How does a small protein grip a site made of strands and loops? Exposed backbone needs hydrogen-bond partners, oily side chains need cover, and any polar group pulled away from water needs something in return. Here a 92-residue minibinder faces that problem on a CHRD domain-containing protein from Nitrososphaerota. All structures and binding effects below are computed, so treat them as plausible guesses that no experiment has checked.

The target sequence: MLSQACQAKLSPPVSTPATGIAKFNVNPNGNIAYEIDGKNIKGIIGAHISLQNGTDLAQVFNPYVEINGKPEIPTGQVNGQISKGVITVNDLSGPVSGKNVTDLITLMKNNSAYVVVRTQAHENGEIQGVITPSNASAKQPI

The starting binder: MDLEDLLELVELAEREGGVEPLEAEASADERTLIVLFADLRSPATITTTFELDDKRLTITVESSDGKTNTRRMARNYGGSGMYYLEAIAAVQ

Folding the sequences together gives this model.
């Protein structure tokens, strides 16, 4: 029961008002459901699960939007849900590319994976945190 | 994002978009949802087509008067409701 959930509390490495939280649950099919929420964060250019050295393992948010075929990256402030989705084998990159989702789960449970939310002002990460196993009873998003 | 999430977008449109749903049809693979609305601001009807693939959500809004607006974003985008409401307003 408890081993199916992970979370990361997202805080700045520098003094900013931005905060966040990422929650993860392993689905019955073995994929990873997730939700990332933020507060007081502006100009998001991406979010990833990464190793501590910055190597990306999976993308969890792409801010790109097309409006009538014209691409935009929104620059506004976010107070709420940044992304919600499911990580499958097709989302894996870097050292876990072409492997199983279980390889990523192992890194997450071993405190070796981080969530990083990058912004225009902080391209190396506005908020970030290590992913750890969670005792919280998180229901899987449907 | 799945069909249940798309239906939540339809509920949002009813609450905030000045439209009333009349009919909805989902494809067998649940990757396409087509919803017909009455426009509460005109005699027009408005059709939304939601399309999901592995990475993207595409929302096409078409008025019976010929106006159209299309939004395409990541399937996991947390702010999709705002872009949908904007697309509805663009054809009203």
């Amino acid at each position: 029961m408890l081993s199916q959930a992970c979370q990361a509390k997202l805080s700045p490495p520098v003094s900013t008002p931005a905060t966040g939280i990422a929650k993860f649950n392993v689905n019955p099919n073995g994929n990873i459901a997730y939700e990332i929420d933020g507060k007081n964060i502006k100009g998001i250019i991406g979010a990833h699960i990464s190793l501590q050295n910055g190597t990306d393992l999976a993308q969890v948010f792409n801010p790109y939007v097309e409006i009538n075929g014209k691409p935009e990256i929104p620059t506004g402030q976010v107070n709420g849900q940044i992304s919600k989705g499911v990580i499958t084998v097709n989302d894996l990159s870097g050292p876990v590319s072409g492997k199983n989702v279980t390889d990523l789960i192992t890194l997450m449970k071993n405190n070796s994976a981080y969530v990083v939310v990058r912004t225009q002002a902080h391209e190396n990460g506005e908020i970030q945190g290590v992913i750890t196993p969670s005792n919280a009873s998180a229901k899987q998003p449907i | 994002m799945d069909l249940e999430d798309l239906l939540e977008l339809v509920e949002l449109a009813e609450r905030e978009g000045g439209v009333e749903p009349l009919e909805a049809e989902a494809s067998a693979d649940e990757r396409t949802l087509i919803v017909l609305f009455a426009d509460l601001r005109s005699p027009a009807t408005i059709t939304t087509t939601f399309e999901l693939d592995d990475k993207r959500l595409t929302i096409t809004v078409e008025s019976s008067d010929g106006k159209t607006n299309t939004r395409r974003m990541a399937r996991n985008y947390g702010g999709s409701g705002m872009y949908y409401l904007e697309a509805i307003a663009a054809v009203q």

At the outset, the binder's fifth strand runs along the target, with T70 and R72 pairing backbone to backbone with target N68 and E66. In the following loop, binder N76 and G78 hydrogen-bond to neighboring target strands, while binder Y77 rests against target F61, P63 and V65. Each design is built from, and compared with, the best one so far: the template.

We begin on the fifth strand with A74->K. Put simply, this replacement is predicted to make the binder stick far less tightly. The alanine only grazes target N62, and with lysine there is no reliable bound arrangement to inspect. A long, charged side chain may be hard to accommodate so close to the target's loop.

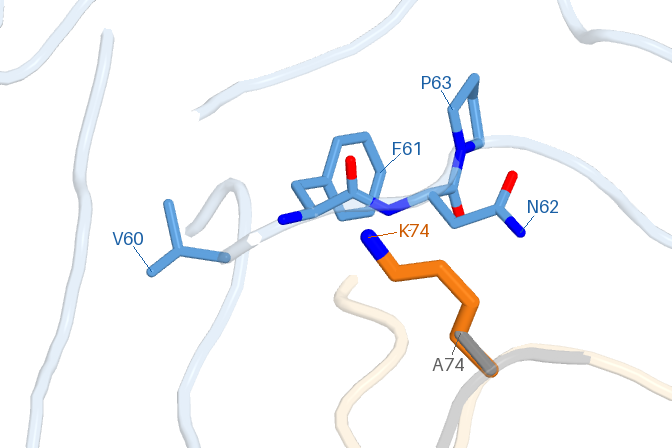
A74->K laid onto the earlier design's pose near target V60, F61, N62 and P63, with the old side chain gray, the new one orange and target residues blue. Throughout, dashed lines are the polar contacts of just the one model drawn; the text follows the consensus of the predictions, so the two can differ.

In the A74->N variant, the predicted interaction with the target is preserved. Asparagine settles against target N62. Binder N76 gains a backbone hydrogen bond to target S83, while binder Y77 loses its bond to the backbone of target P63. A modest, neutral side chain apparently fits where lysine does not, but with no clear gain the template keeps alanine.

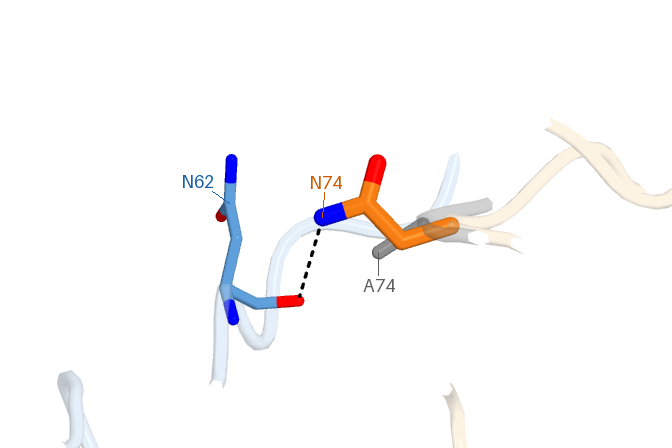
A74->N beside target N62.

If K55->A and G78->P are introduced together, binding is expected to weaken. Both sit in binder loops. Alanine gives up the salt bridge to target D91. Proline touches target F61 but has no backbone NH to donate, and glycine's bond to target I82 disappears. Binder N76 also loses its bonds to target V60 and K84, and binder Y77 its bond to target P63. This suggests a distorted loop, although the two replacements cannot be judged separately.

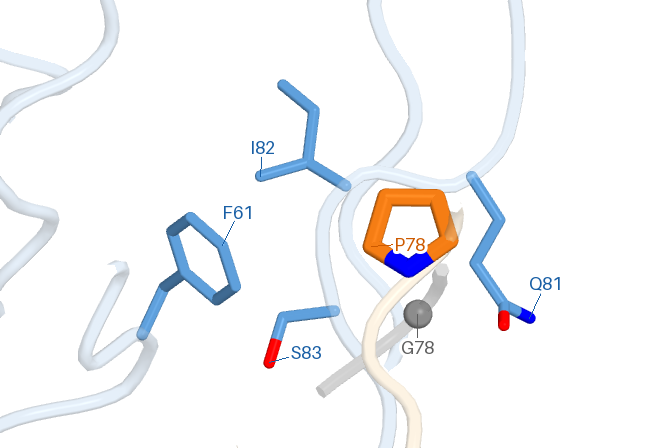
G78->P among target F61, Q81, I82 and S83.

The pair E4->P and R56->A leaves predicted binding about where it was. Binder position 4, in the first helix, has no lasting target contact with either side chain. On the fourth strand, alanine removes only arginine's faint touch on target N62. Little is lost or gained, and the template stands.

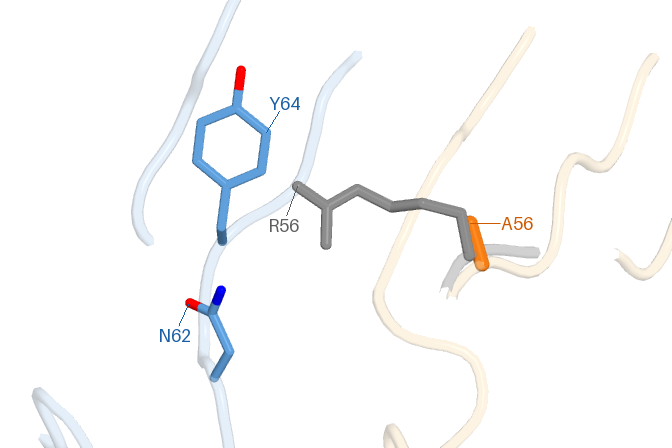
R56->A near target N62 and Y64.

In the M73->L variant, the modelled interaction is strengthened. This fifth-strand methionine only brushes target Y64 and V65, whereas leucine sits firmly against V65. Its branched, less flexible side chain plausibly makes a neater hydrophobic fit. Binder R56 and R72 now lean on target Y64, and binder D5 forms a salt bridge with target K84, though the binder's K55 bridge to target D91 and Y77 bond to target P63 drop out. This design becomes the template.

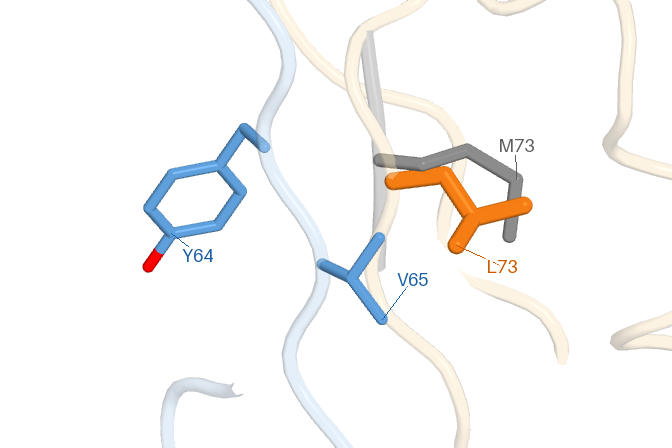
M73->L beside target Y64 and V65.

If D5->W and R72->M are introduced, computed binding falls sharply, and no dependable complex emerges. The first-helix aspartate had paired with target K84, while the arginine lay against target Y64 and E66 and formed a salt bridge with the latter. Neither hydrophobic substitute can pair with a charge. That is a plausible cause, but either replacement could be responsible.

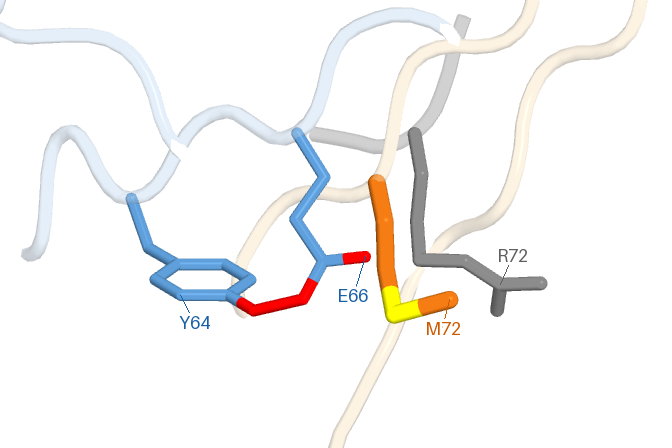
R72->M near target Y64 and E66.

Put simply, D2->G is predicted to loosen the binder's hold. Neither residue keeps a regular contact with the target from this spot near the binder's N-terminus, so the contacts do not explain the loss.

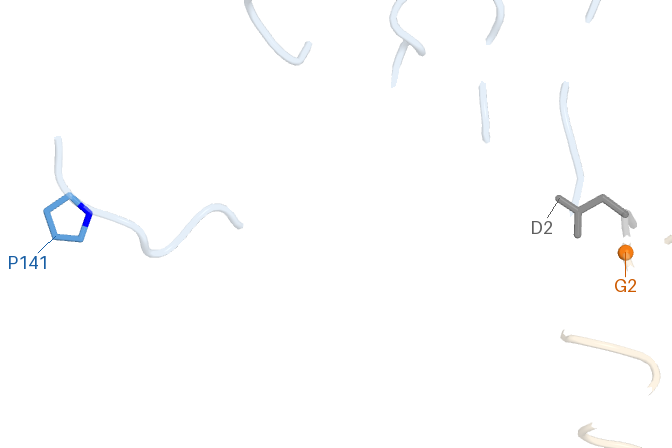
D2->G with target P141.

In the variant combining R56->P and R71->F, the predicted interaction is greatly weakened. In the template, these arginines rest on target Y64 and I67, respectively; the variant has no trustworthy placement. Proline could disrupt the binder's fourth strand, and a rigid phenyl ring may not fit where arginine's flexible chain did. The pairing leaves both possibilities open.

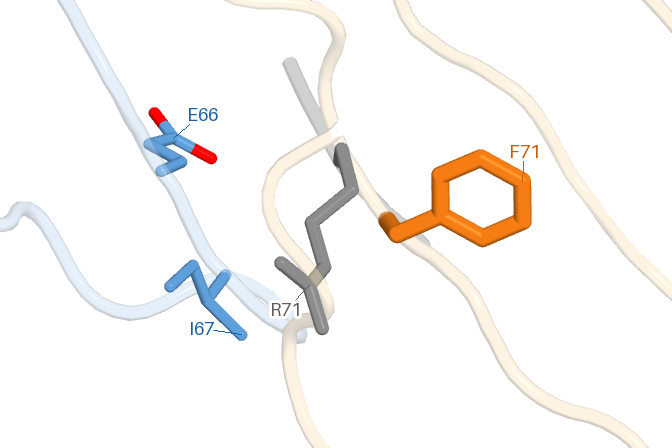
R71->F laid onto the earlier design's pose near target E66 and I67.

If R56->K and N69->D are introduced, binding is predicted to improve. Lysine still lies against the ring of target Y64, much as arginine did. On the fifth strand, binder N69 had only skimmed target I67 and N68, but aspartate makes a hydrogen bond to N68. A carboxylate is a strong acceptor and a natural partner for an asparagine's NH groups. This design alone cannot apportion the credit, and both replacements join L73 in the template.

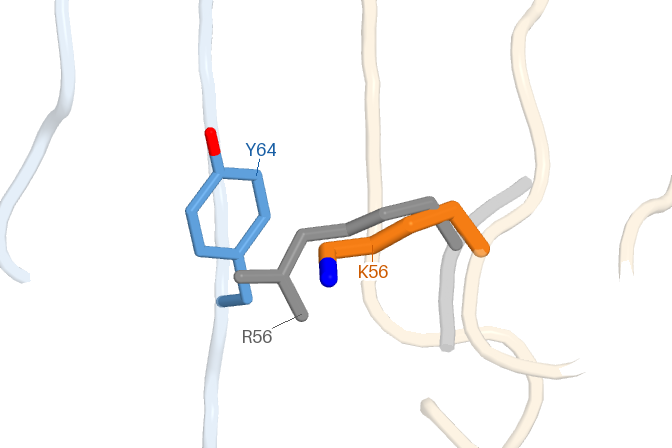
R56->K beside target Y64.

With G79->P, the binder is expected to stick less tightly. The loop glycine lightly touches target Q81, and proline adds only a glancing contact with target I82. No contact is lost, so the cost may lie in the backbone: proline cannot adopt many of the turns open to glycine.

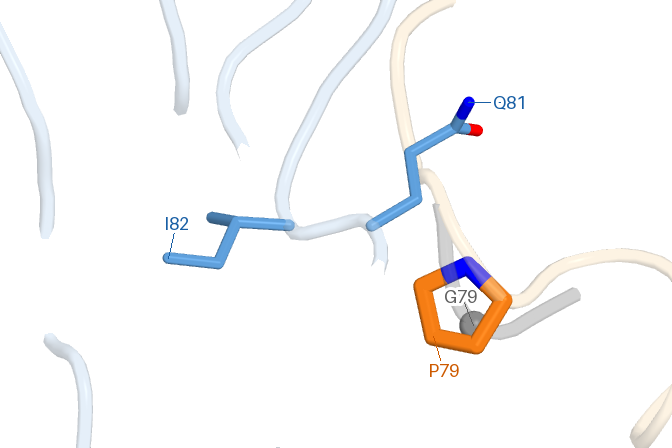
G79->P near target Q81 and I82.

In the D69->N and Y83->Q variant, the computed interaction is weakened. Restoring asparagine removes the hydrogen bond to target N68. In the binder's second helix, tyrosine covers target V65 and I67, while the smaller, polar glutamine keeps only V65. Binder K56 and A74 also lose hold of target Y64, including a backbone bond that A74 makes in the template. With both sites altered, the loss cannot be pinned on the missing ring.

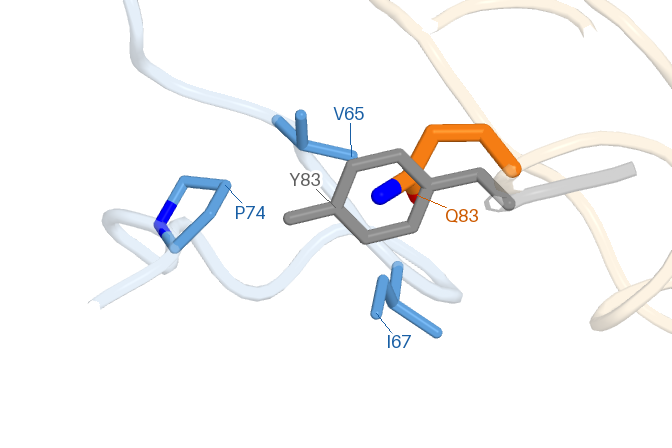
Y83->Q near target V65, I67 and P74.

If D69->N is instead combined with G79->P, predicted binding drops steeply. Again the bond to target N68 goes, along with the contacts of binder K56 and A74 with target Y64. Proline merely grazes target Q81 and I82. Binder Y77 regains its bond to the backbone of target P63, which is evidently not enough to compensate.

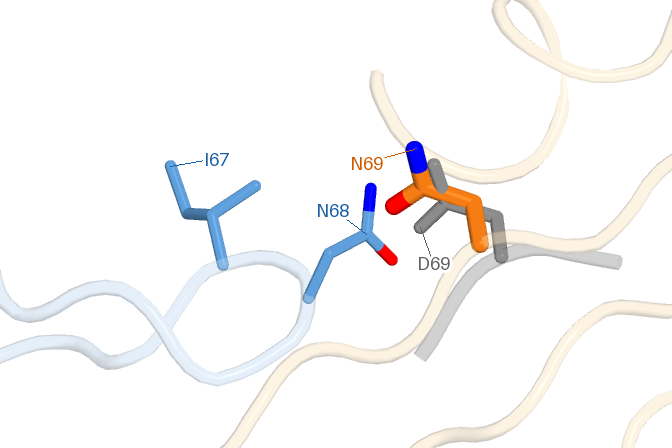
D69->N near target I67 and N68.

Put simply, T49->E makes for a weaker predicted grip. Neither side chain engages the target from the binder's third strand, and binder N76 even gains a hydrogen bond to target S83, so the interface offers no explanation. Threonine favors strands more than glutamate does, which might matter to the binder's own fold.

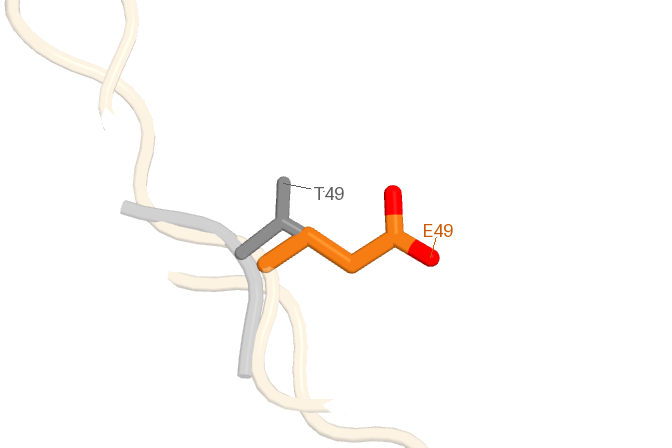
T49->E, with no target residue close enough to draw.

In the variant carrying D69->F and L73->F, the modelled interaction is drastically weakened. No convincing complex is found. Phenylalanine cannot reproduce aspartate's hydrogen bond to target N68, and it may be too bulky for leucine's place against target V65. Either change, or both, could unseat the fifth strand.

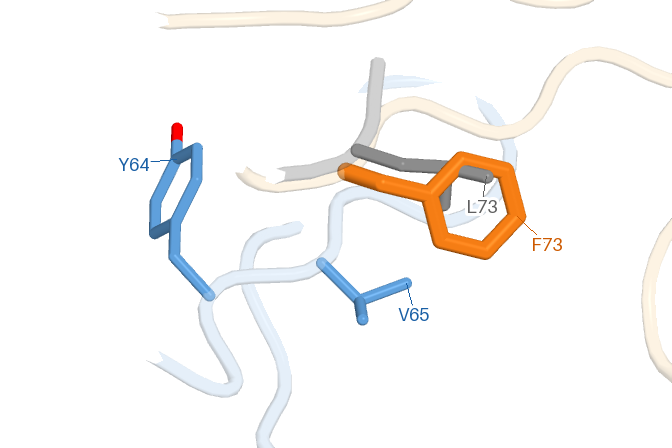
L73->F near target Y64 and V65.

If E20->V and G79->L are introduced, binding is expected to become much weaker. Binder position 20, on the first strand, stays clear of the target. Leucine reaches target V78, and binder A74 and M82 pick up contacts with target N62 and G76. Meanwhile, binder D69 and N76 lose their hydrogen bonds to target N68 and Y34, and A74 slips off the side chain of target Y64. The new packing seems to come with a shifted fit, though the valine may share the blame.

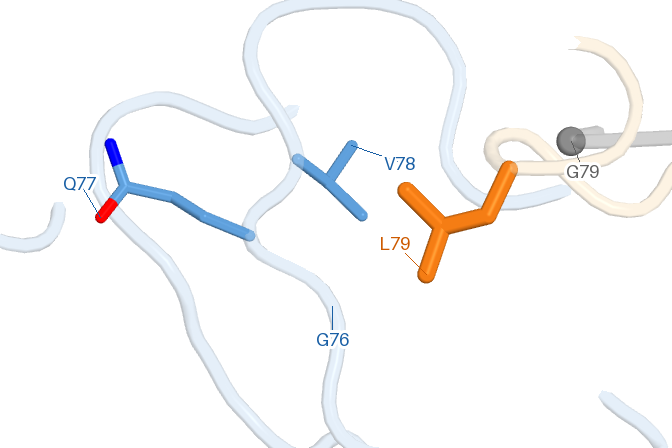
G79->L near target G76, Q77 and V78.

On its own, D69->N is predicted to make the binder stick far less tightly. The hydrogen bond to target N68 gives way to faint contacts with I67 and N68, and binder A74 no longer nestles against target Y64. Because K56 is still present, this isolates the aspartate and points to it as the source of the earlier paired gain. It also means the loss seen with Y83->Q says little about that tyrosine.

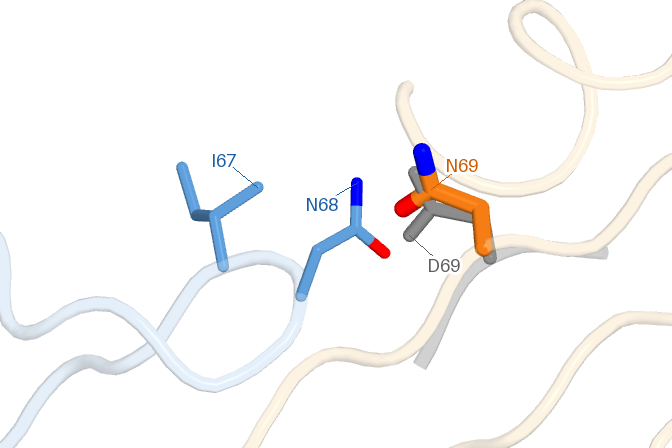
D69->N beside target I67 and N68.

In the T68->S variant, the predicted interaction is essentially unchanged. Both residues make only marginal contact with target N68 from the binder's fifth strand. Threonine's extra methyl group appears to contribute little, and the template is retained.

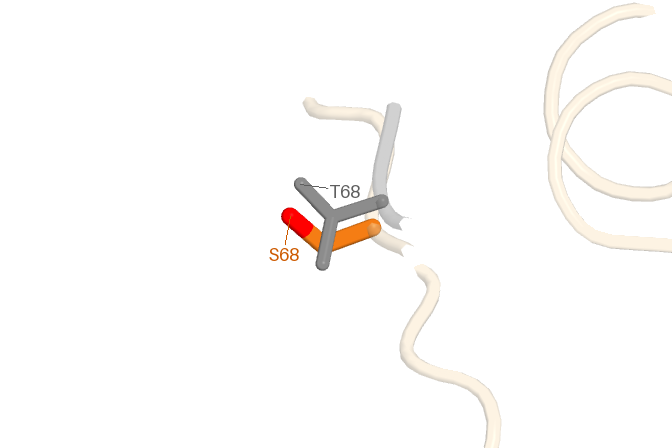
T68->S, with no target residue close enough to draw.

The best design overall carries M73->L, R56->K and N69->D. It is predicted to bind far better than the starting binder, with a confidently modelled interface.

Its sequence: MDLEDLLELVELAEREGGVEPLEAEASADERTLIVLFADLRSPATITTTFELDDKKLTITVESSDGKTDTRRLARNYGGSGMYYLEAIAAVQ

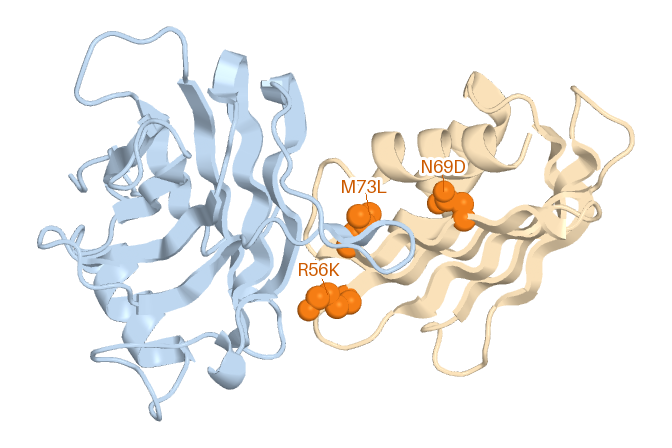
The whole final complex, with the target pale blue, the binder pale orange and side chains that differ from the start shown as orange spheres.

So what does this target want? The predictions favor a binder strand that pairs with the backbone of target Y64, E66 and N68, here through A74, R72 and T70. The clearest side-chain preferences lie along that strand: aspartate at binder position 69 to hydrogen-bond with target N68, and leucine at 73 against target V65. Binder position 74 accepts alanine or asparagine, but not lysine. The long chains of binder K56 and R72 lie on target Y64, and R71 covers target I67, although their individual worth is unresolved.

Beyond the strand, the favored design uses binder N76 to bond with target Y34, V60, S83 and K84, and G78 to pair with target I82. Binder Y77 and Y83 cover the nonpolar patch around target V65, while binder D5 and K55 form salt bridges with target K84 and D91. These recur in the best model, but none was replaced in isolation.

The predictions favor keeping glycine at binder positions 78 and 79, and they argue against even the conservative swap of D69 for asparagine. Designs that add bulky aromatics to the pairing strand also fare badly, though always with a second replacement present. Binder D2 and T49 are worth keeping too, since replacing either weakens predicted binding even though neither holds on to the target.